Scientist: What is the target?

Colleague: An inorganic pyrophosphatase from Bacteroidota, an enzyme that splits pyrophosphate into phosphate.

Scientist: These are the sequences.

Target: MKYTLHPWHGAHYGDHQPQVVNALIEIPQGSNCKYEIDKVTGLLRLDRVIYSSFHYPINYGFIPQTLGEDKDPLDILVMCSEPIQPLCLVTATVIGNMQMIDSGEKDDKIIAVASTDPSVNHIRDIDAIPAHFFAVLKNYFEQYKVLENKKVLIDDFQSKEIAYRIITDAIARYKLNYSEKQATHK

Starting minibinder: GLTEEELEEIVNRLLDLYINDEEKLHEALYEYDEDEVIDQILFFLFRRIKEEAKKGSEDAARLMEVANQFIDFAMKLWFERQLEERRQ

Where is the site?

Colleague: The binder's third and fourth helices lie against a target helix carrying His132 to Asn139, the target's Met79 on a strand, and its loops around Phe54, Ser81 and Val120. All structures and binding outcomes here come from computation, not measurement.

Scientist: Assuming we mutate the binder's methionine 64 to isoleucine, would it beat the starting design?

Colleague: Most likely, yes, so it becomes the running best. Both side chains, on helix four, rest against the target's Ser53 and Phe54, while binder Phe43 loses target Ala135. The contacts don't explain the gain, though the stiffer isoleucine may fit more snugly.

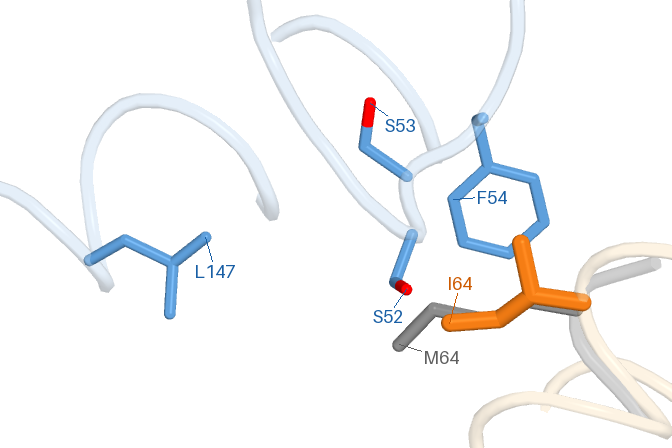
Methionine 64 to isoleucine beside target Ser53 and Phe54, with the old side chain gray, the new one orange and target residues blue. Only one of the repeated predictions is pictured each time, with dashes for its possible hydrogen bonds; the discussion ignores those that don't recur across predictions.

Scientist: With arginine 86 to alanine, is predicted binding stronger or weaker?

Colleague: Neither; it is comparable, and arginine stays. Near the end of helix four, it hydrogen-bonds to the target's Asn121 and Pro118 backbone and leans on His122. Alanine only grazes that loop, so these peripheral bonds seem to add little.

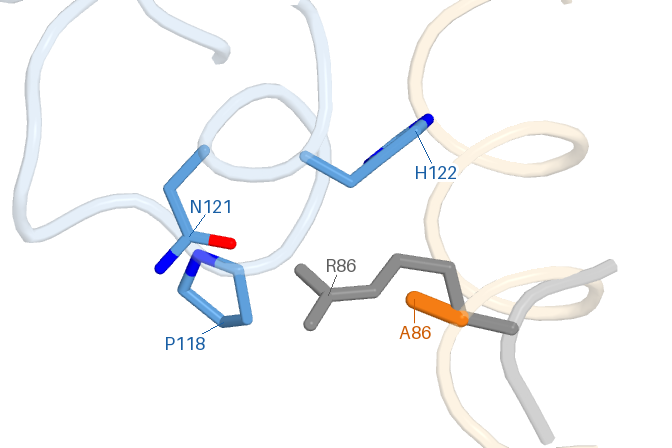
Arginine 86 to alanine near target Pro118, Asn121 and His122.

Scientist: Does phenylalanine 46 to glycine reduce the binder's predicted hold?

Colleague: Yes, greatly. From helix three, the ring lies against the target's Phe54, Ala135, Val136 and Asn139. Glycine keeps none of this, probably leaving a hydrophobic gap and loosening the helix.

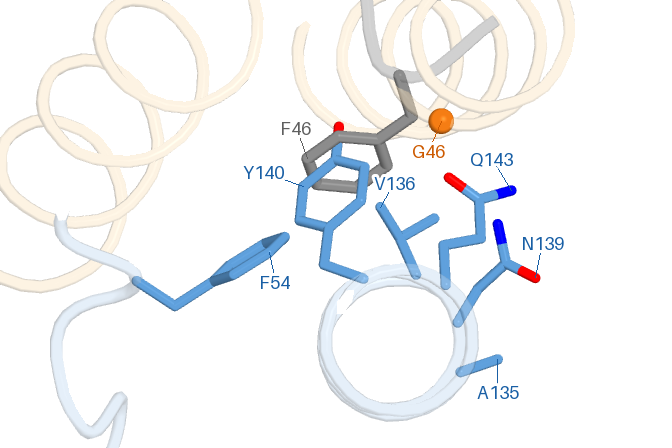
Phenylalanine 46 to glycine amid target Phe54, Ala135, Val136 and Asn139.

Scientist: Would phenylalanine 79 to threonine beat the running best?

Colleague: Probably not; it falls short. This helix-four ring covers the target's Met79, Cys80, Ser81, Ser119 and Val120. Threonine reaches only Ser81, and appears too small for the patch.

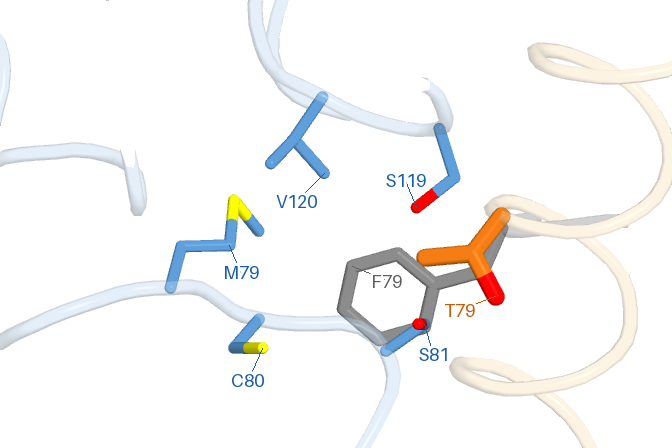
Phenylalanine 79 to threonine by target Met79, Cys80, Ser81, Ser119 and Val120.

Scientist: Would aspartate 35 to threonine make a stronger or weaker binder?

Colleague: Weaker, the predictions say. Aspartate, on helix three, merely brushes the target's His132, and threonine brushes that and Pro130. Such faint contacts explain little, though a negative charge may suit the histidine.

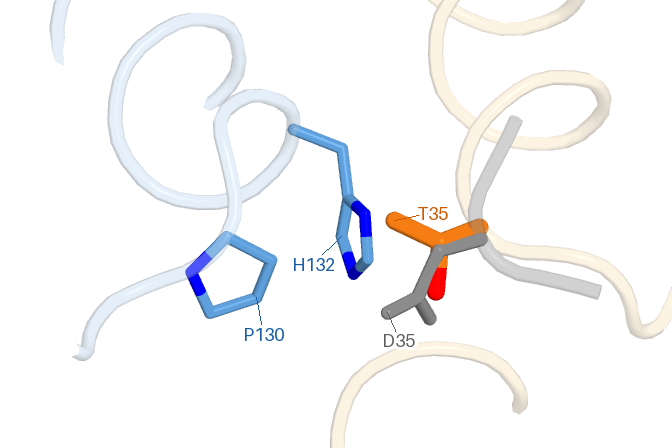
Aspartate 35 to threonine near target Pro130 and His132.

Scientist: Do leucine 42 to phenylalanine, phenylalanine 46 to methionine and glutamine 82 to glutamate together loosen the modelled hold?

Colleague: Yes, by a lot. Position 42 moves from the target's His132 to Ala135 and Val136, the two residues that position 46 gives up. Glutamate keeps the hydrogen bond to target His122 but loses Ser119. Losing the ring at 46 may matter, but the three effects can't be separated.

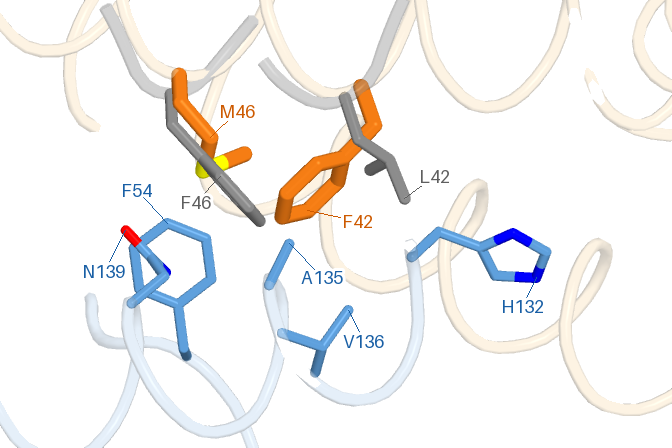
Phenylalanine 46 to methionine and leucine 42 to phenylalanine by target Phe54, His132, Ala135 and Val136.

Scientist: Assuming alanine 67 to tyrosine is built, does it outdo the running best?

Colleague: Probably not; it should bind less well. Either residue touches the target's Phe54 from helix four, but binder Phe46 now trades target Ala135 and Val136 for Gln143. The bulky tyrosine seems to push it aside.

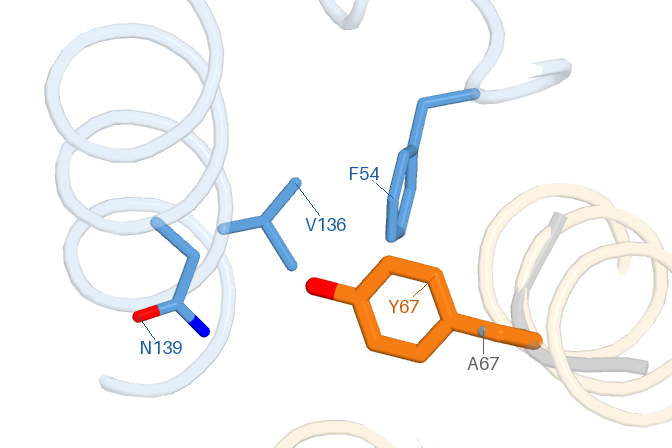
Alanine 67 to tyrosine near target Phe54, Val136 and Asn139.

Scientist: With isoleucine 64 to valine, asparagine 68 to glutamine and alanine 74 to tyrosine, is it stronger or weaker?

Colleague: Weaker, as modelled. Valine keeps the same partners, and tyrosine finds no lasting contact where alanine skims the target's His132. Asn68 hydrogen-bonds to the target's Ser53 and His55 backbone and touches Phe54, whereas the longer glutamine retains only His55. That is a plausible cost, though no mutant isolates it.

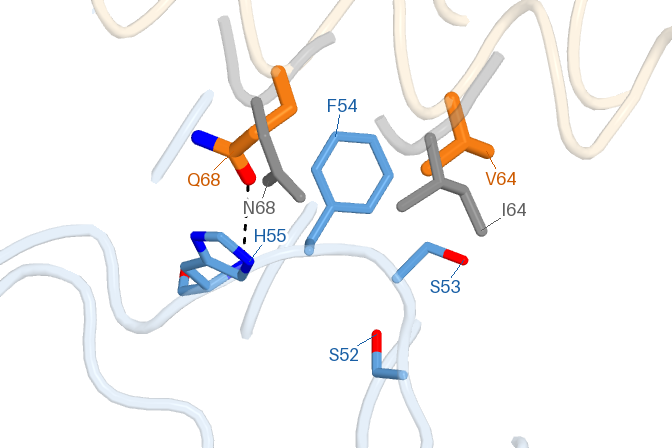
Asparagine 68 to glutamine and isoleucine 64 to valine beside target Ser53, Phe54 and His55.

Scientist: Is phenylalanine 46 to valine expected to reduce the hold?

Colleague: Yes, sharply. Of the ring's four target partners, valine keeps only Asn139, and binder Ala67 and Asn68 lose target Phe54 too. Being hydrophobic is apparently not enough without the ring's reach.

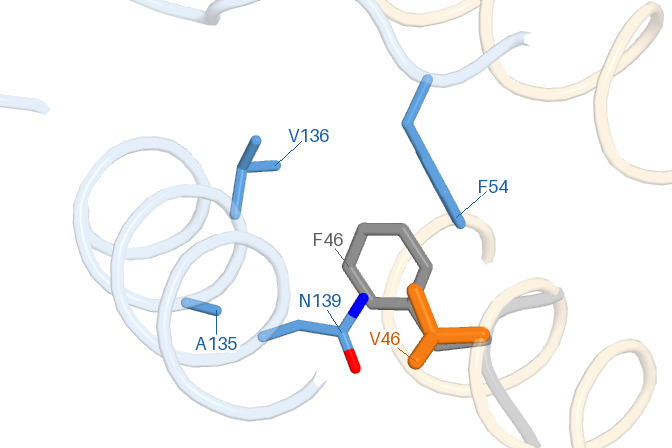
Phenylalanine 46 to valine amid target Phe54, Ala135, Val136 and Asn139.

Scientist: Would aspartate 39 to glutamate, isoleucine 49 to proline and glutamine 82 to glycine beat the running best?

Colleague: Probably not; the mutant falls far short. Glutamate swaps hydrogen bonds to the target's His132 for packing along Ala131, His132 and Ala135. Proline nearly loses target Phe54, and glycine drops the bond to target His122. Proline and glycine can both destabilize helices, but no single cause is established.

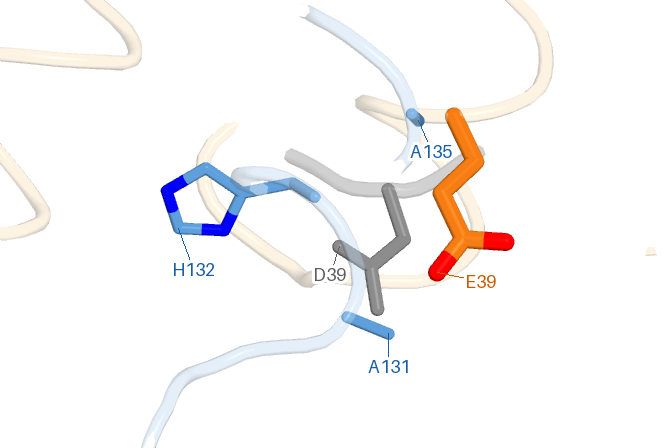
Aspartate 39 to glutamate by target Ala131, His132 and Ala135.

Scientist: Would you call tryptophan 78 to isoleucine stronger or weaker?

Colleague: Much weaker, by prediction. From helix four, tryptophan nestles among the target's Met79, Val120, Ile123, Ile129 and Pro130. Isoleucine keeps Met79 and Pro130 but otherwise meets His132 and Phe133. The binder shifts, and its Asp39 loses the bonds to His132. That hydrophobic pocket seems to need the broad ring.

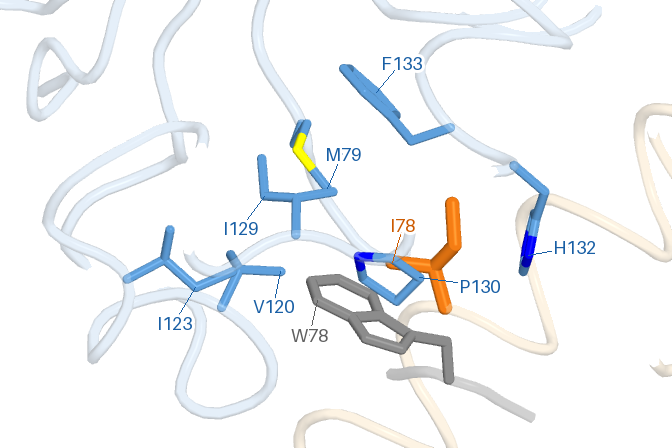
Tryptophan 78 to isoleucine among target Met79, Val120, Ile123, Ile129 and Pro130.

Scientist: Do alanine 61 to threonine, phenylalanine 79 to glutamine and glutamine 82 to serine weaken the computed hold?

Colleague: Yes, severely. The mutant has no reliable placement, so its contacts are unknown. Ala61 only skims the target's Ser52, so losing the ring at 79 or the bond from 82 is a likelier cause, though unproven.

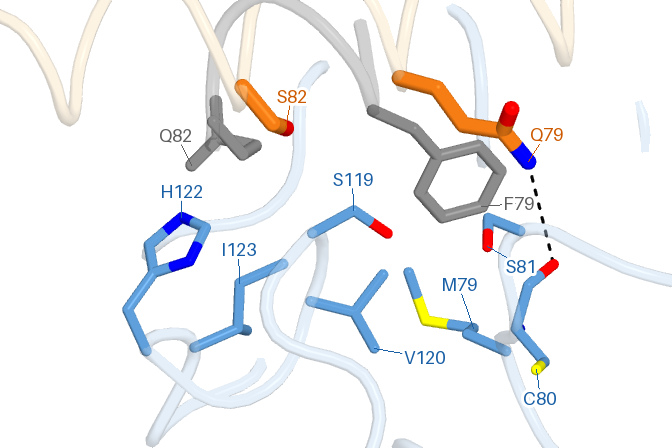
Phenylalanine 79 to glutamine and glutamine 82 to serine near target Ser81, Ser119, Val120 and His122.

Scientist: Would glutamine 82 to tyrosine, alone, beat the running best?

Colleague: Probably not; it trails badly. Glutamine touches the target's Ser119 and hydrogen-bonds to His122, while tyrosine hardly meets either. The binder shifts and its Asp39 again lets go of target His132, suggesting the ring fits poorly against this polar loop.

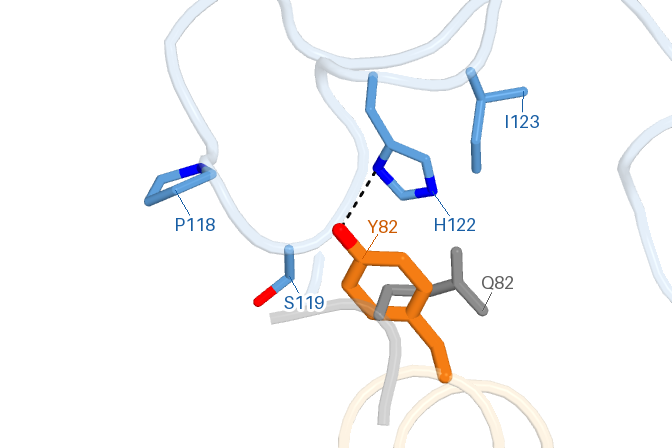
Glutamine 82 to tyrosine beside target Ser119 and His122.

Scientist: With aspartate 39 to leucine, is the binder stronger or weaker?

Colleague: Stronger, in the prediction, and it becomes the running best. Leucine gives up the hydrogen bonds to the target's His132 and lies against it and Ala131. Binder Asp35 now bonds to that histidine, and binder Phe43 regains target Ala135. Plausibly the binder gains nonpolar packing while the histidine keeps a polar partner.

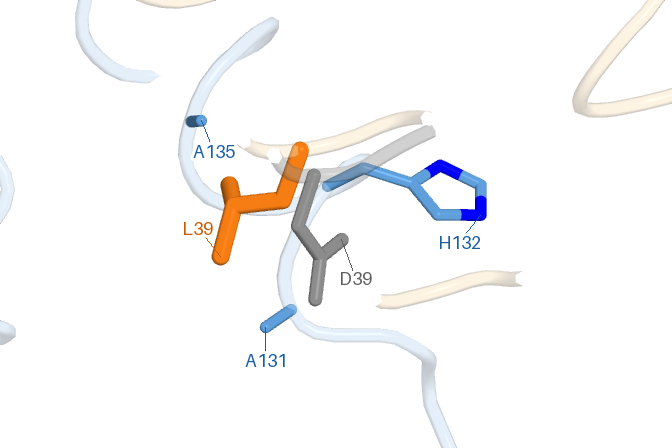
Aspartate 39 to leucine by target Ala131, His132 and Ala135.

Scientist: Do phenylalanine 43 to histidine, methionine 75 to glutamine and phenylalanine 79 to tyrosine reduce the predicted hold?

Colleague: No, it becomes firmer, and all three are kept. Histidine mostly withdraws from the target's Ala135, and glutamine touches target Phe133 as methionine does. Tyrosine preserves the ring's packing, adds Phe133 and hydrogen-bonds to the target's Cys80 backbone. That bond may help, but the gain belongs to the trio.

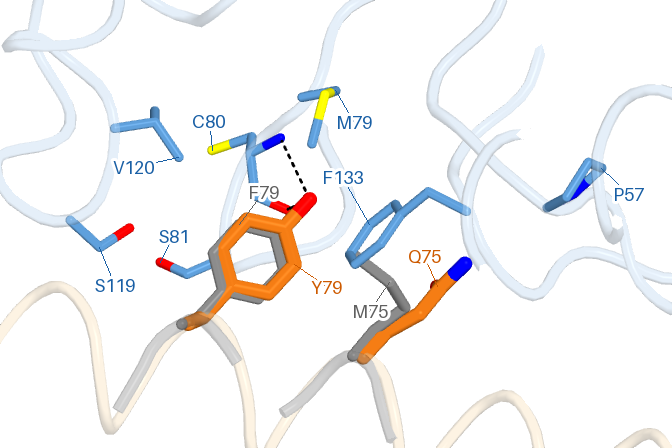
Phenylalanine 79 to tyrosine and methionine 75 to glutamine near target Cys80, Ser81, Val120 and Phe133.

Scientist: Which design is best overall?

Colleague: That one, carrying Leu39, His43, Ile64, Gln75 and Tyr79. It is predicted to bind far better than the start, with a confidently modelled interface.

Final binder: GLTEEELEEIVNRLLDLYINDEEKLHEALYEYDEDEVILQILHFLFRRIKEEAKKGSEDAARLIEVANQFIDFAQKLWYERQLEERRQ

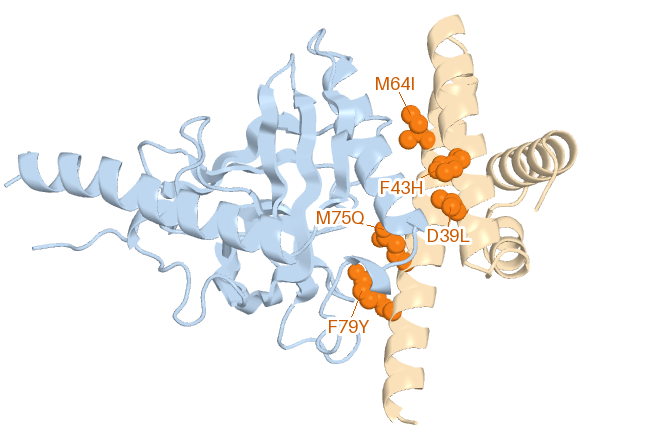
The final complex, with the target pale blue, the binder pale orange and side chains that differ from the start as orange spheres.

Scientist: So what does this target want?

Colleague: The predictions favor three aromatic anchors on the binder: Phe46 between the target's Phe54 and Val136, Trp78 in the pocket by Ile123 and Ile129, and a ring at 79 over Cys80 and Val120, tyrosine in the best design. Around the target's His132 they favor nonpolar Leu39 with acidic Asp35. By the target's Phe54 loop they favor Ile64, a small Ala67 and, less certainly, Asn68 for backbone hydrogen bonds. Binder Gln82 suits the target's His122, while the bonds from binder Arg86 look optional. They disfavor shrinking the anchors, putting tyrosine at 67 or 82, and probably placing proline or glycine within the contacting helices.